Side-chain replacements in a minibinder against a DUF6892 domain-containing protein

The target is a DUF6892 domain-containing protein from Actinomycetes.

Target sequence: MKDFDDFVVKLMVIEQLLDEEGGIEAPHSNAWDWLEEARGIDHDGAEDLIYGEYFAKRIPEIETWARDLEISAEQMAGITELDWDGGLDIFMLMAPSWDGEDDLFDVATWTDVTPERFPALTSLTYVGELEDSVREALEAADVELEQF

Starting binder: SEEKEKEKRRLKKKAKIRLRESRARTYRDFLMLKRKYRGSPLFGDPHALDNLQEKVYALLNEIYEEGKKEIDKFVDSL

A model of the two together, with the target as the first chain:
Amino acid sequence: MKDFDDFVVKLMVIEQLLDEEGGIEAPHSNAWDWLEEARGIDHDGAEDLIYGEYFAKRIPEIETWARDLEISAEQMAGITELDWDGGLDIFMLMAPSWDGEDDLFDVATWTDVTPERFPALTSLTYVGELEDSVREALEAADVELEQF
Amino acid sequence: SEEKEKEKRRLKKKAKIRLRESRARTYRDFLMLKRKYRGSPLFGDPHALDNLQEKVYALLNEIYEEGKKEIDKFVDSL
Repeated sequence: MKDFDDFVVKLMVIEQLLDEEGGIEAPHSNAWDWLEEARGIDHDGAEDLIYGEYFAKRIPEIETWARDLEISAEQMAGITELDWDGGLDIFMLMAPSWDGEDDLFDVATWTDVTPERFPALTSLTYVGELEDSVREALEAADVELEQF
Repeated sequence: SEEKEKEKRRLKKKAKIRLRESRARTYRDFLMLKRKYRGSPLFGDPHALDNLQEKVYALLNEIYEEGKKEIDKFVDSL
């Protein structure tokens, strides 16, 4: 399956698949456990990183895991909704100290979101500008568009 | 009608998104509180705030899951 042009769109897809039915299981449910295992450090060491070097930033090991995920056409065909909001579980996992006030998880382009890639999509909640060509294609496919 | 059903789906989605955002804000606020009191002599147990965080996050997640069910029930009754 072709990867995504926009990483945050990929994160929105991962969010919809982060359960037993969706087929994506994160190795750790929180950033602290992830850093502890990945770096061979204790909880205080993970805290030092989350409040220090990775304050309001994506944690590299978790970002790499998400970027490396292969998402099948079958998994994509199961997605009926895509939603951007600052409270997504994947955002809180990847950047637990993110305050929601900057562009860390902004979507640069929505061009990945097409009826062909998401044949079951019925709803998109988006932020920022939705490109005219994307809007037209989704409207023609009866996808409900909501700007958040 | 079909228009009524569309509005119900929109209401469910908006309410659930707001609930999820509220959970995230509370997570972040608690994390900032933990940062402020990290290493404080107030606590005899050095893991006191980690233990509290675990309990608070579990309760927030439970509230979120039950809140989604209540939203569904409310909207489905309309």

All structures and binding outcomes here are computed by a model, not measured.

The first variant carries E21N. In the binder's first helix, E21 rests against target F148 and the similarly charged D85. Predicted affinity is essentially unchanged. N21 hydrogen-bonds to D85, but any relief of repulsion may be offset elsewhere, as binder R38 loses its salt bridge to target E47. The starting design remains the parent, the best design so far.

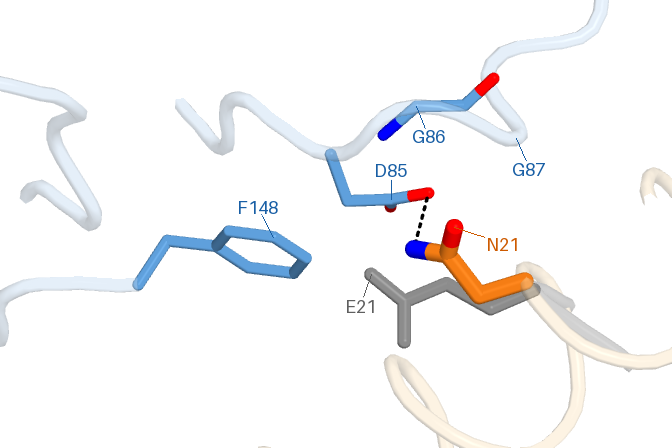
E21N, with the old side chain in gray, the new one in orange, and target D85, G86, G87 and F148 in blue. Each close-up shows one of several predicted models, with close polar atoms joined by dashes; the text goes by what most predictions agree on, which may be fewer bonds.

R35G removes a side chain that lies against target Y51 and F55 and hydrogen-bonds to the Y51 backbone. Computed binding holds level. Glycine only grazes Y51, but new contacts, including binder M32 with target S97, may compensate. The replacement is not kept.

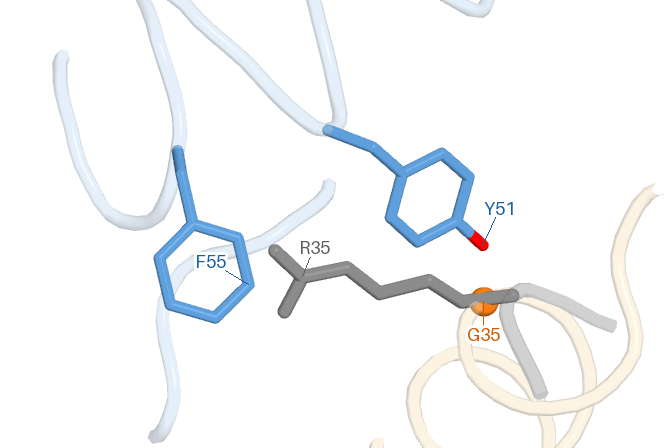
R35G beside target Y51 and F55.

K14R, R28Y and R35L come together. Binder K14 pairs with target E146, R28 contacts target G86, M92, W98 and D99, and R35 meets target Y51 and F55. The modelled interaction gets much weaker. The model cannot place this variant reliably, so the loss cannot be traced to any one replacement.

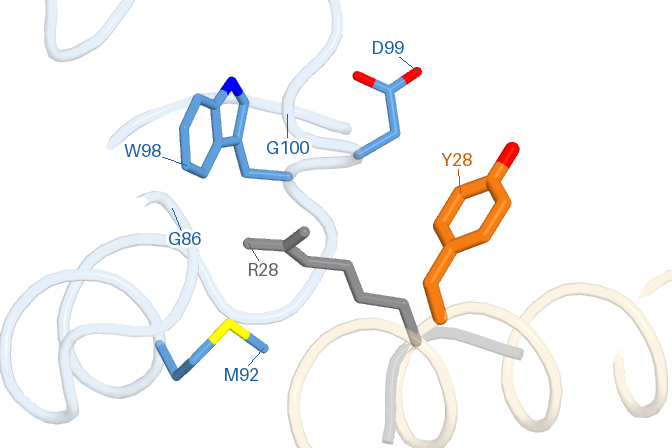
R28Y among target G86, M92, W98 and D99.

The next variant combines K13Y, R35S and Q53M. K13 forms salt bridges with target E81 and D83, R35 lies on target Y51 and F55, and Q53, in the second helix, brushes target W32. Predicted affinity is far lower, and the binding arrangement is uncertain. Since position 35 tolerated glycine, losing the K13 charge is a plausible cause, though it is not isolated.

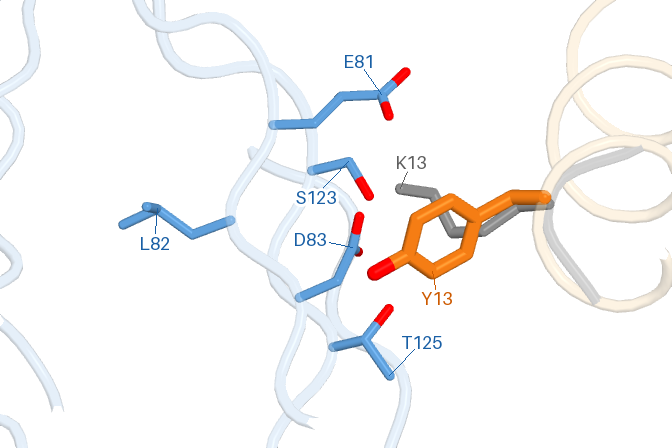
K13Y, overlaid on the parent's pose, near target E81, D83, S123 and T125.

R18I replaces an arginine that only skims target F148. By the model, the variant is about as likely to bind as the parent, which stays. I18 makes no lasting contact, suggesting a peripheral position.

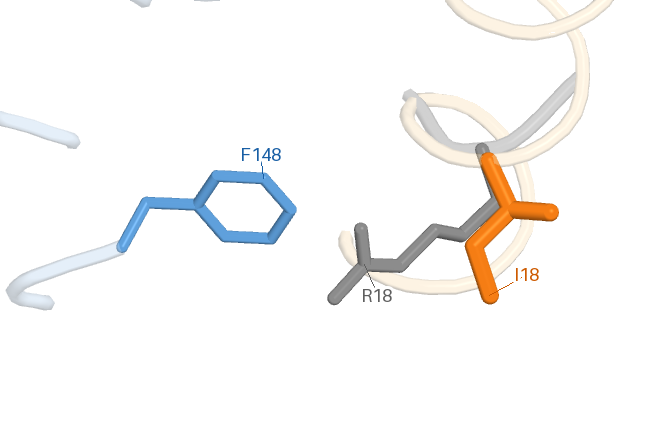
R18I near target F148.

R20H alters a residue that forms salt bridges with target E15 and D85 and lies along G87 and L88. Computed binding goes down sharply. No dependable complex emerges, probably because the shorter, mostly neutral histidine cannot bridge those acids.

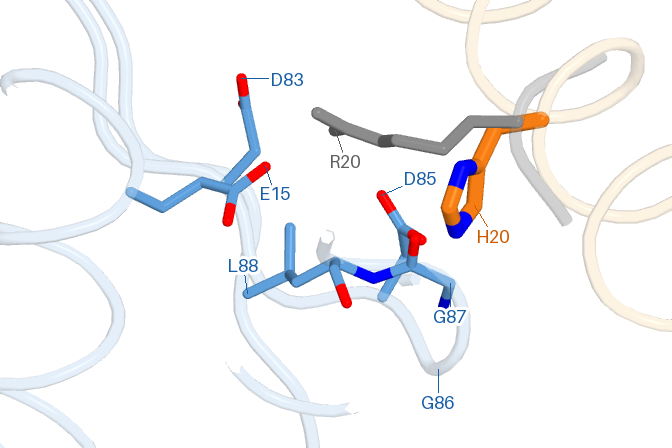
R20H, overlaid on the parent's pose, with target E15, D85, G87 and L88.

R20N, A24R and R35W change that same arginine, an alanine against target G87 and M92, and the arginine on target Y51 and F55. This variant is expected to be a much weaker binder. N20 hydrogen-bonds to target D85 and G87, R24 to the target G86 backbone, and W35 rests on target Y51. The lost salt bridges at position 20 are a likely cause, consistent with R20H.

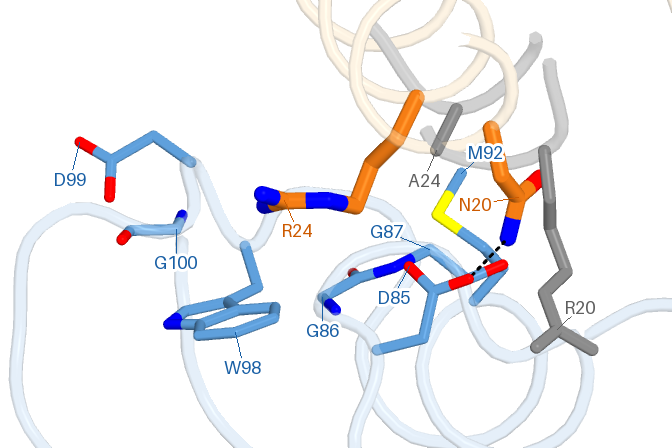
R20N and A24R beside target D85, G86, G87 and M92.

R20M, A24K and L31H again alter the residues facing target E15, D85, G87 and M92, along with a leucine seated among target W32, Y51 and S97. Predicted affinity is much lower. The model settles on no clear placement, but methionine cannot form salt bridges, so position 20 may again contribute.

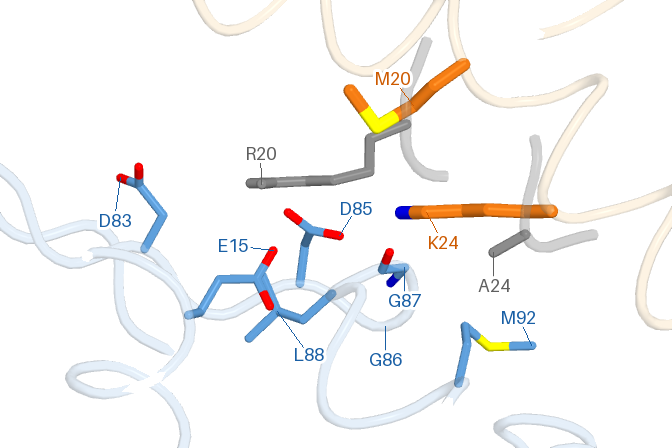
R20M and A24K, overlaid on the parent's pose, near target E15, D85, G87 and M92.

I17T, R28K and R38K span the interface. Binder I17 covers target D85, T125 and F148, and R28 hydrogen-bonds to the target backbone at G86 and W98. R38, in the binder's loop, engages target D44, E47, D48 and Y51. The modelled interaction gets weaker. T17 retains only D85, K28 loses the bond to G86, and K38 keeps only its salt bridge with D48. These losses plausibly add up.

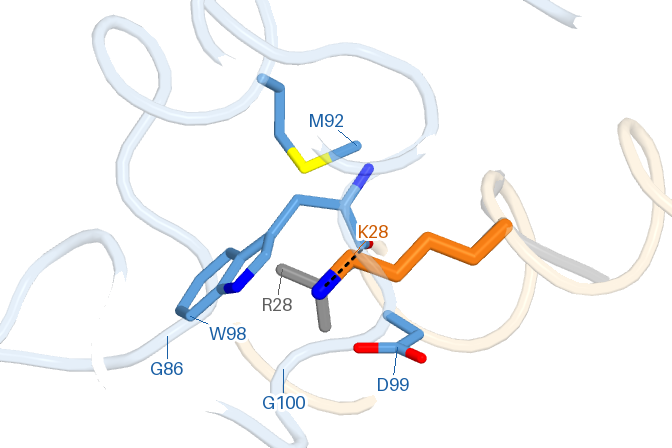
R28K among target G86, M92, W98 and D99.

T26A changes a first-helix residue with no persistent target contact. Computed binding goes up, and this variant becomes the parent. A26 also stays clear of the target, so its contacts do not explain the gain; alanine's greater preference for helices may help.

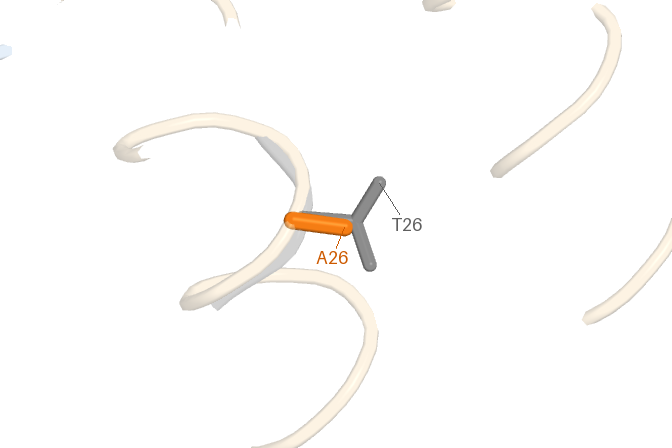
T26A, with no target residue near enough to be drawn.

On this parent, R9H, L31I and K34L replace an arginine paired with target E144, the leucine among target W32, Y51 and S97, and a lysine paired with target E47. By the model, the variant is far less likely to bind. H9 hydrogen-bonds to target E81, I31 touches only Y51, and L34 disengages. Lost charge pairing and a poorer fit of the β-branched isoleucine could both contribute.

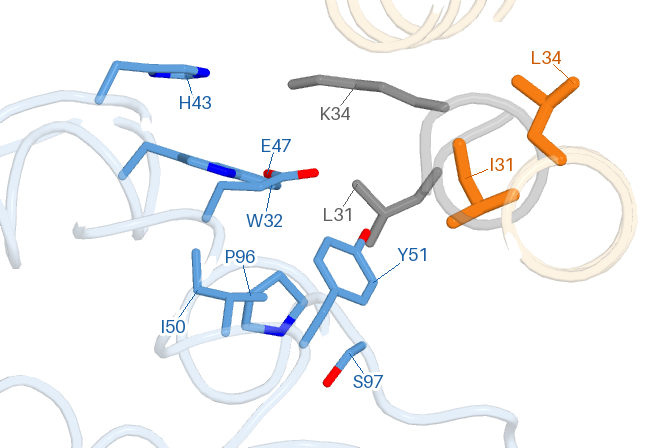
L31I and K34L near target W32, E47, Y51 and S97.

R18I, A24M and R28Y are made together. In the current parent, R18 has no stable contact, A24 touches target M92, and R28 touches target D99. Predicted affinity is higher, and all three replacements join T26A in the new parent. M24 spreads across target G86, G87, M92 and G100, while Y28 lies along target S97, W98 and D99. I18 remains off the interface and was neutral alone. Fuller packing over this glycine-rich loop region is therefore the likely reason, although the shares of M24 and Y28 cannot be separated.

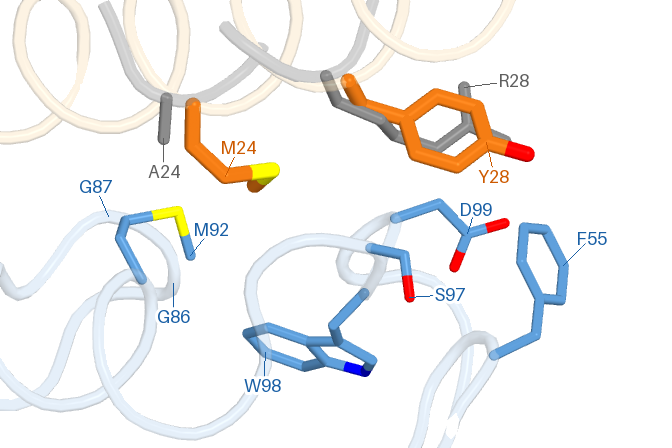
A24M and R28Y with target G86, G87, M92, S97, W98 and D99.

I17Y puts an aromatic ring where isoleucine meets target D85 and F148. The variant is expected to be a weaker binder. Y17 keeps those neighbors, but salt bridges from binder K13 to target E81 and from binder R20 to target E15 disappear. The larger ring may displace the flanking side chains.

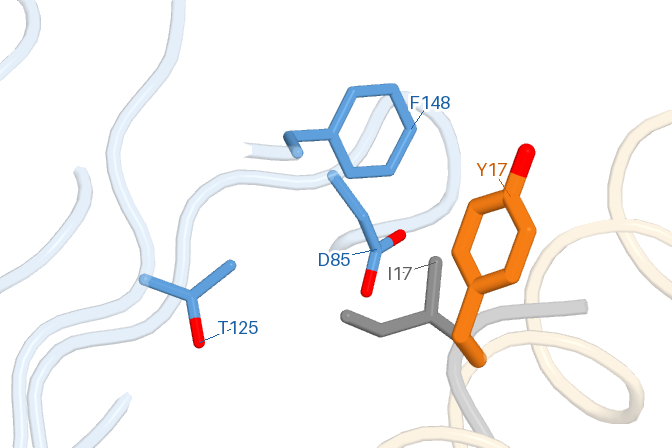
I17Y beside target D85, T125 and F148.

K14R exchanges a lysine that pairs with target E146 and leans on F148. The modelled interaction scarcely changes, and the parent is retained. Arginine makes the same contacts, suggesting that either positive side chain serves here.

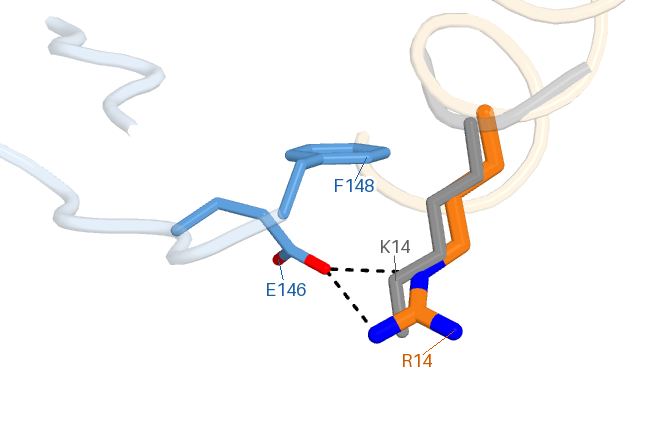
K14R with target E146 and F148.

L31F enlarges the residue among target W32, Y51 and S97. Computed binding goes down steeply. F31 keeps these contacts and adds target I50, while binder R35 loses a hydrogen bond to the Y51 backbone. The contacts hardly explain so large a drop, though the site may be too tight for a rigid ring.

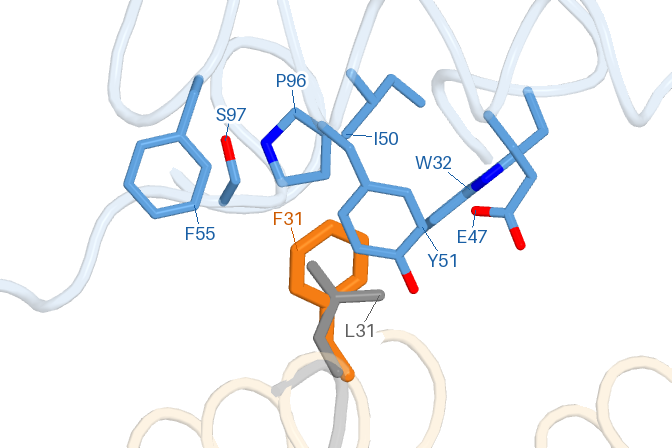
L31F among target W32, I50, Y51 and S97.

E21D, L31E and R35Q alter the glutamate beside target D85 and G86, the same leucine, and the arginine bonded to target Y51. Predicted affinity is far lower, with no trustworthy bound structure. Positions 21 and 35 each tolerated another replacement, so a negative charge at position 31, against aromatic rings on an acidic target, is the leading suspect.

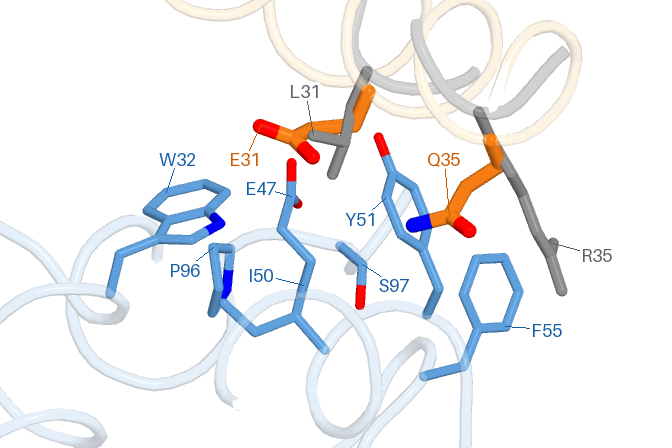
L31E and R35Q, overlaid on the parent's pose, near target W32, Y51, F55 and S97.

The best design carries R18I, A24M, T26A and R28Y, and is expected to be a much stronger binder than the starting design.

Final binder: SEEKEKEKRRLKKKAKIILRESRMRAYYDFLMLKRKYRGSPLFGDPHALDNLQEKVYALLNEIYEEGKKEIDKFVDSL

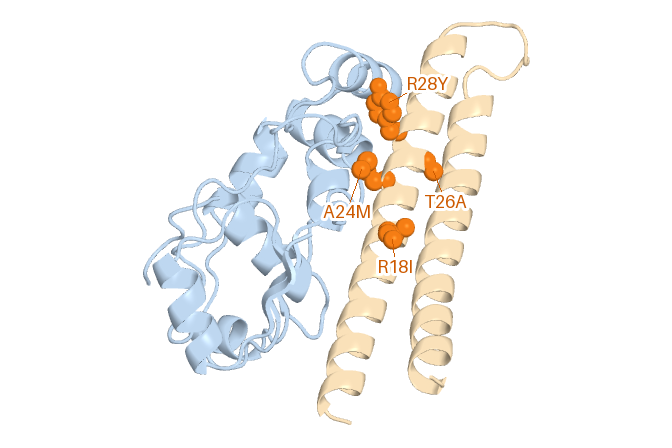
The final complex, with the target in pale blue, the binder in pale orange, and side chains that differ from the start as orange spheres.

The predictions favor a helix that lays positive side chains along this acidic target. Binder R20, bridging target E15 and D85, has the clearest support, since every variant lacking it fares far worse. Binder R9, K13, K34 and R38 also pair with target acids, but were changed only in combinations. Position 14 accepts lysine or arginine, and positions 18, 21 and 35 each tolerate the single replacement tried.

Between the charges, the model favors well-fitted packing: isoleucine at 17 against target F148, methionine at 24 together with tyrosine at 28 over the target surface from G86 to G100, and leucine at 31 against target W32 and Y51. Alanine is preferred to threonine at 26, away from the interface. The changes to avoid are removing R20, placing aromatic rings at 17 or 31, and, less certainly, giving position 31 a polar or β-branched side chain.